Side chain choices in a minibinder against GMP synthase

The target is the type-1 glutamine amidotransferase domain of GMP synthase from Borreliella burgdorferi, an enzyme of guanine nucleotide synthesis.

Target sequence: AILVLDFGSQYSQLIARRIREIGVYTKVIPYYTPLKEIKNMNISGIILSGSPASVYSKEAPTLDMEIFNLKIPVLGICYGMQIIVKLFGGLVSKDSKQEYGRSEIFLKDEKSLLFSELPNKFQIIMSHGDSIEKIPDNFKQLAFTKNCIASISNETQKIYGLQFHPEVTHSEFGDQILKNFVFKICQAQIN

The starting minibinder has 92 residues: MTEKERERAEELLVETFLEVMGNIFELAKEAKAKGLSEDEIRAGLYAIFKANGVTKGIEGLVDRLASMIYNDEEFHVIFGVLMRFLRNYYRN

The site on the target includes a helical stretch carrying Q10, Y11, Q13, L14, R17 and R18, strand residues R102 and I125, and loops bearing Q98, Y100, S127 and H165 through H170. The binder meets it with helices 1 and 4. All structures and binding changes here are computational predictions, not laboratory observations.

How would binding shift if the binder took on E7Q/F25I?

Result: It would likely weaken sharply, so the start remains the running best. In helix 1, the binder's E7 rests against target R17, and its F25 against target Q98 and Y100. This candidate removes a charge and an aromatic ring, and cannot be placed reliably on the target. The comparison does not separate the two changes.

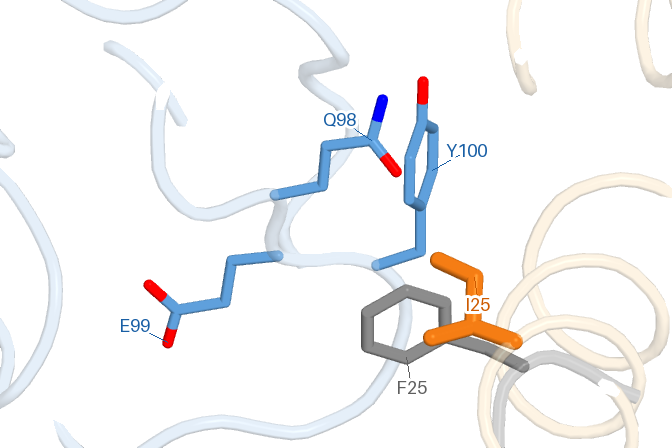
F25I beside target Q98, E99 and Y100, with the old side chain gray, the new one orange and target residues blue. In every panel, a dashed line is a polar contact in that particular model; the text goes by what most predictions agree on, which may be fewer bonds.

Is M21Q bad news for binding?

Result: No, good news: predicted binding rises, and M21Q carries forward. The helix 1 methionine lies against target Y100 and S127. Glutamine keeps the Y100 contact and hydrogen bonds to S127, which probably suits this partly polar spot better. Among other shifts, binder E15 gains a salt bridge to target R18, while binder R87 loses its hydrogen bond to target Q10.

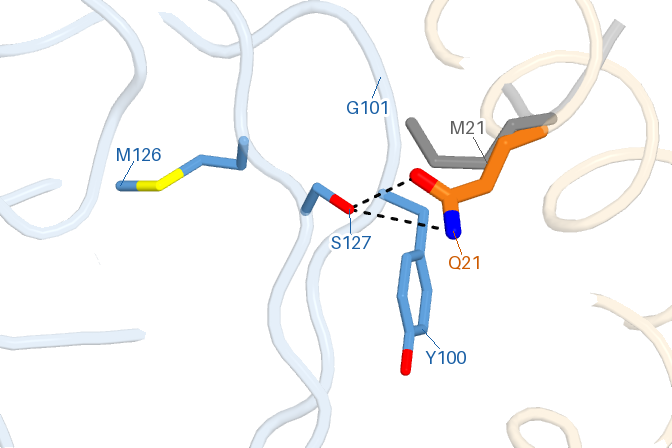
M21Q with target Y100, G101, M126 and S127.

L18R: keep or toss?

Result: Toss; predicted binding worsens greatly. Binder L18, in helix 1, nestles among target Y11, I125, H165 and V168. With arginine, no dependable bound arrangement emerges. The likely reason is that a long, charged side chain is costly to bury among mostly nonpolar neighbors.

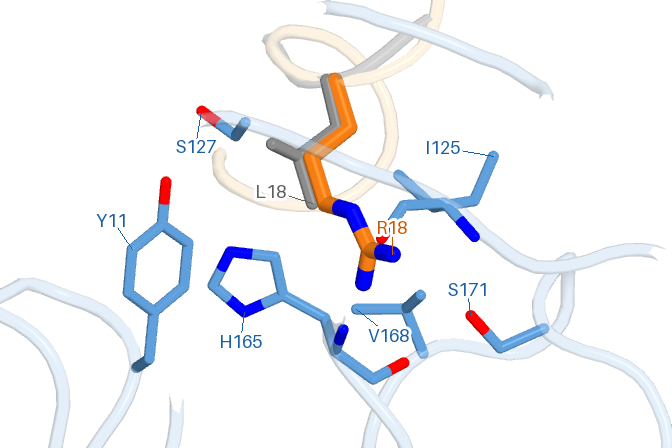
L18R laid onto the earlier design's pose, near target Y11, I125, H165 and V168.

How does the R8D candidate fare against the running best?

Result: It is predicted to fare better and takes its place. The helix 1 arginine only grazes target R17, another positive residue. Aspartate forms a salt bridge with it, a plausible source of the gain. The improvement comes even though binder K4 and E11 now sit near like charges, target R17 and E21 respectively.

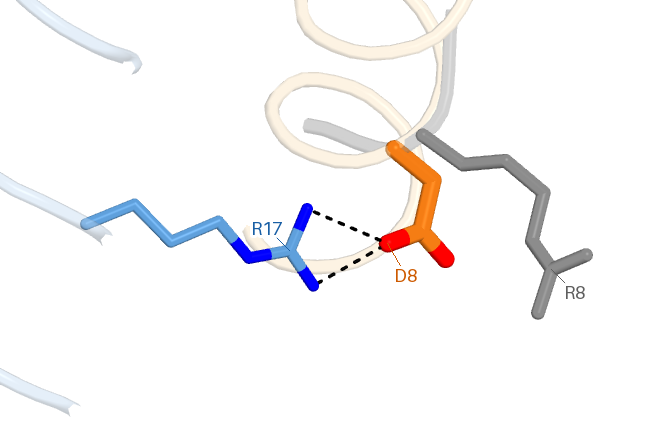
R8D beside target R17.

What would happen to binding with F75H?

Result: It would probably not shift, and F75 stays. This helix 4 phenylalanine makes only glancing contact with target Q98 and Y100. Histidine adds a hydrogen bond to Q98, but at the edge of an interface such a bond may do little more than replace one to water.

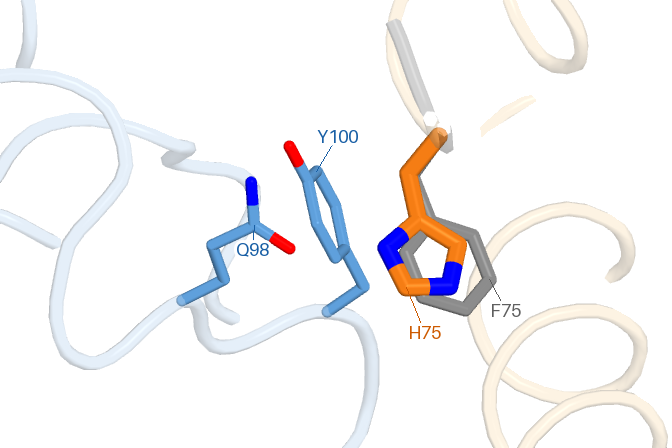
F75H with target Q98 and Y100.

Does R87N/R91L spell trouble for binding?

Result: No, predicted binding rises, and both helix 4 changes carry forward. Binder position 87 just brushes target Q10 before and after, and position 91 has no lasting target contact either way. The contacts do not explain the gain, and neither change can be credited alone.

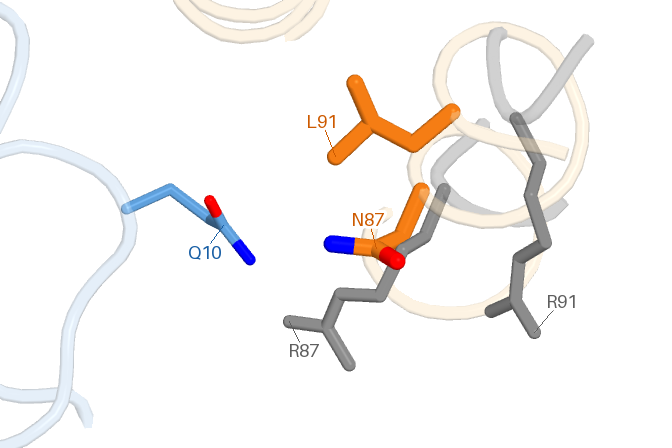
R87N/R91L with target Q10.

E7Y: keep or toss, binding-wise?

Result: Toss; modelled binding worsens. In the running best, binder E7 has a backbone hydrogen bond with target R17. Tyrosine retains it and also leans against that arginine. The extra contact does not pay off, perhaps because a bulky ring is awkward at this point on helix 1.

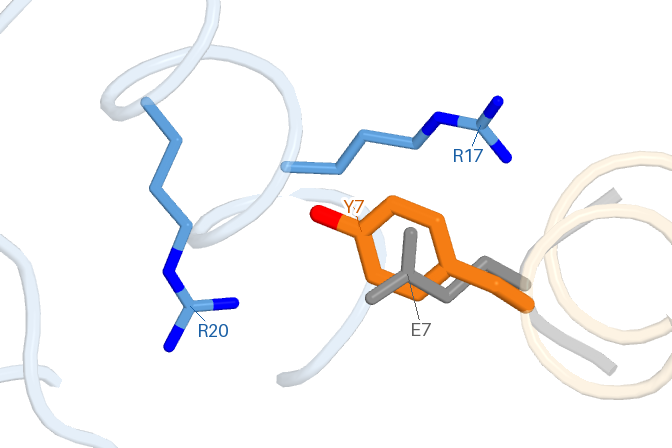
E7Y near target R17 and R20.

How does L18I compare with the running best?

Result: It is predicted to fare about equally, so leucine stays. Isoleucine holds on to target Y11 and I125 but gives up H165 and V168, while binder E15 and E19 pick up contacts with target H170. Set beside L18R, this suggests that nonpolar character matters more here than exact shape.

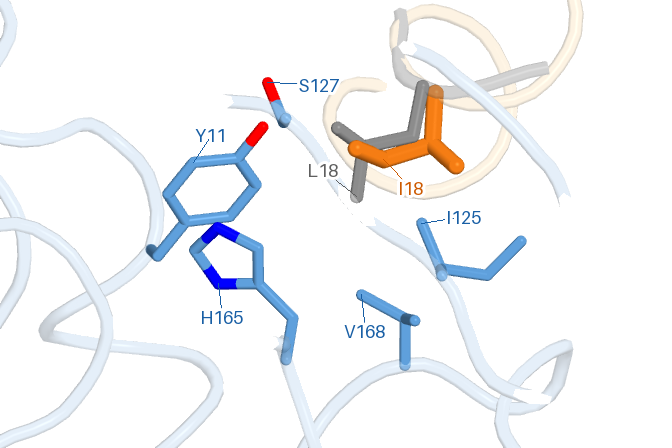
L18I among target Y11, I125, S127, H165 and V168.

How would binding respond if the binder took on E7S?

Result: It would probably hold level, and E7 remains. Serine preserves the backbone hydrogen bond with target R17 and adds one through its side chain. Since a small, neutral residue does as well as glutamate, the charge at binder position 7 appears dispensable in this design.

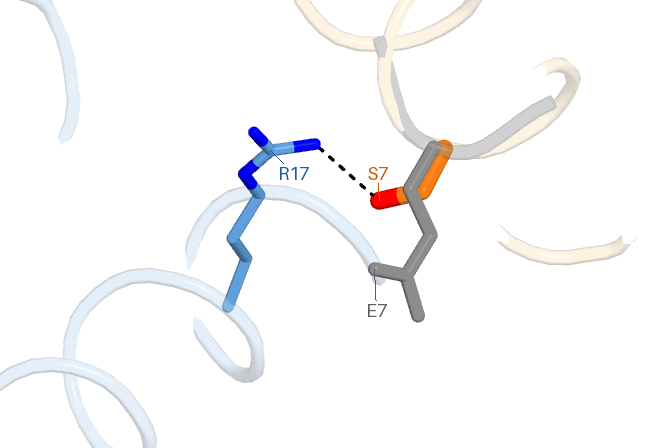
E7S beside target R17.

Is V14I/Q21E bad news for binding?

Result: No, the prediction is neutral, and neither change is adopted. At binder position 14, isoleucine touches target Q10, Y11 and L14 just as valine does. At position 21, glutamate reproduces glutamine's contact with target Y100 and hydrogen bond to S127. Both helix 1 changes seem to preserve the relevant chemistry, although opposing effects could be cancelling.

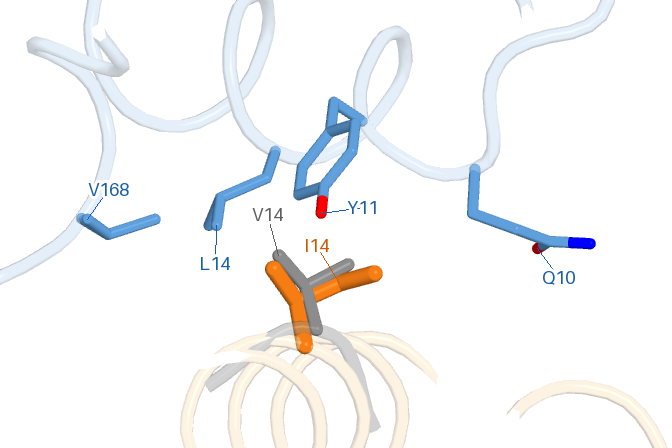
V14I with target Q10, Y11, L14 and V168.

F25Y: keep or toss?

Result: Either; predicted binding is about the same, and the running best retains F25. Tyrosine still lies against target Y100, though the contact with target Q98 drops away. An aromatic ring next to Y100 may be what counts, and both residues supply one.

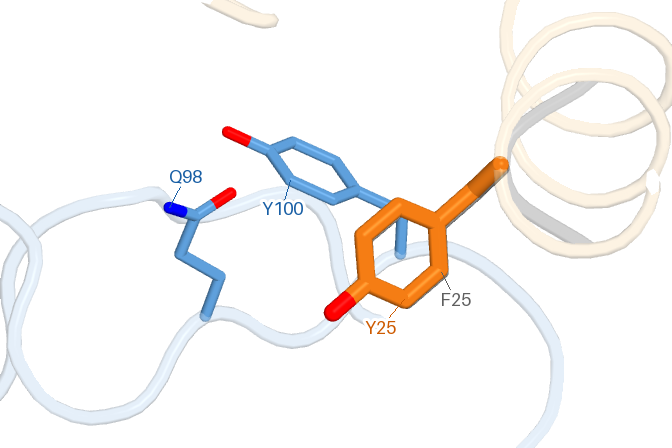
F25Y beside target Q98 and Y100.

How does the F79W candidate fare against the target?

Result: It is expected to do about as well as the running best, which keeps F79. From helix 4, phenylalanine meets target Y100. The larger tryptophan also reaches target P52 and hydrogen bonds to S127, while binder Q21 gains a bond to the backbone of target M126. These added contacts bring no clear benefit.

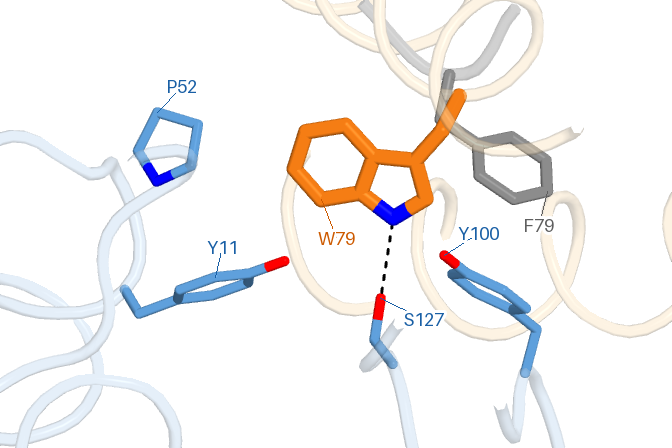
F79W among target Y11, P52, Y100 and S127.

How would binding shift with E7Q alone?

Result: It would probably not move, so E7 stays. Glutamine is similar in size to glutamate and maintains the backbone hydrogen bond with target R17. This points to F25I as the likelier cause of the large loss with E7Q/F25I. Some doubt remains because the binder has since changed, and its D8 now offers R17 another acidic partner.

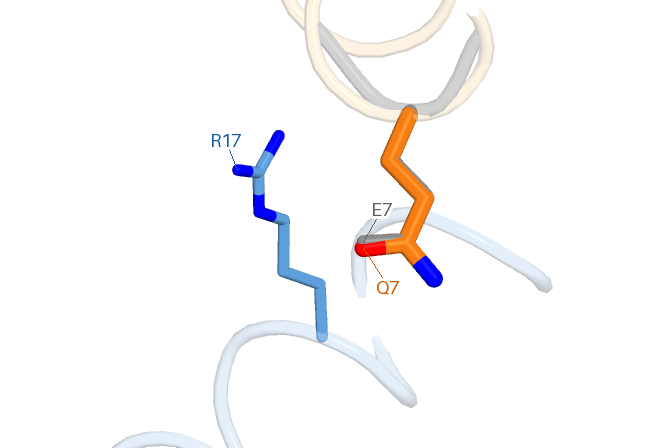
E7Q beside target R17.

Is K56D bad news for binding?

Result: No, it is predicted to be neutral, and K56 remains. The residue sits in a binder loop, where neither lysine nor aspartate engages the target consistently. Unlike R8D, this charge reversal finds no partner, which probably explains why so little happens.

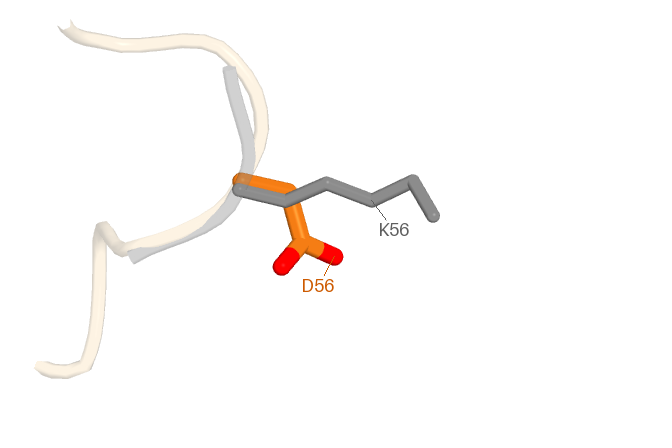
K56D, with no target residue close enough to be drawn.

E10I: keep or toss, binding-wise?

Result: Keep; predicted binding improves. In helix 1, binder E10 rests against target Q13. Isoleucine spans both Q13 and target Q10, and may cover the carbon portions of these glutamines without the cost of shielding a charge from water. The gain comes despite binder F75 and M83 losing contact with target Y100 and Q10, respectively.

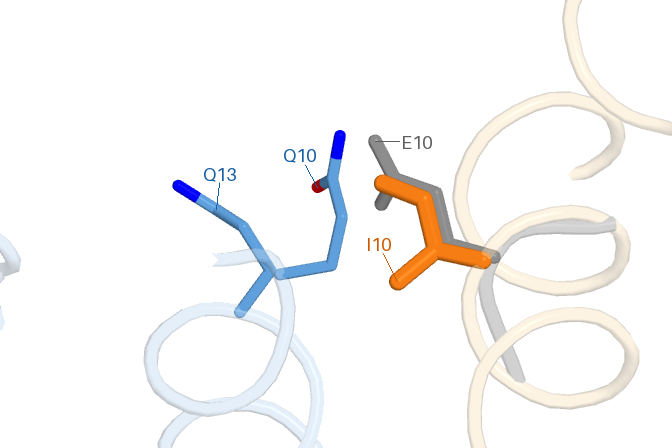
E10I with target Q10 and Q13.

The best design overall carries R8D/E10I/M21Q/R87N/R91L. It is predicted to bind far better than the start, and its interface is modelled with confidence.

Final sequence: MTEKEREDAIELLVETFLEVQGNIFELAKEAKAKGLSEDEIRAGLYAIFKANGVTKGIEGLVDRLASMIYNDEEFHVIFGVLMRFLNNYYLN

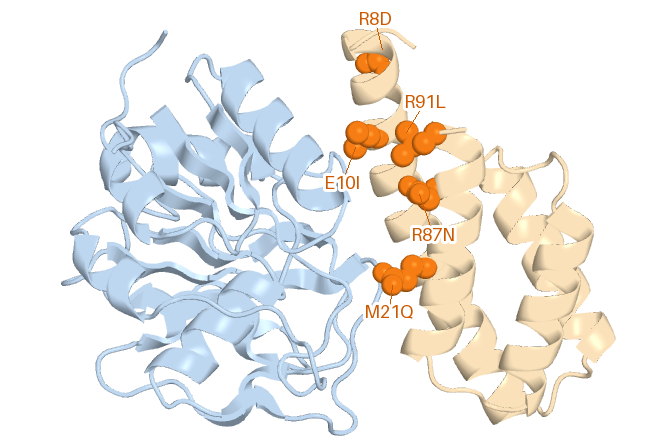
The whole final complex, with the target pale blue, the binder pale orange and side chains that differ from the start as orange spheres.

The predictions favor a binder whose helix 1 presents a nonpolar strip: isoleucine at 10 against target Q10 and Q13, valine or perhaps isoleucine at 14 against target Q10, Y11 and L14, and leucine or isoleucine at 18 against target Y11 and I125. Around target Y100, they favor a side chain at binder position 21 that can hydrogen bond to target S127, accompanied by aromatic rings at 25 and 79.

Acidic residues line up with the target's arginines: binder D8 with R17, E11 with R17 and R18, E15 with R18, and E19 with R102, although only position 8 is tested directly. R87N/R91L is also favored as a pair, for reasons that remain unclear.

The predictions argue against arginine at binder position 18, tyrosine at 7 and, less certainly, isoleucine in place of the ring at 25. Extra hydrogen bonds from positions 7, 75 and 79 earn little. What they favor most clearly is an intact nonpolar strip, with an acid facing target R17 and a polar partner facing target S127.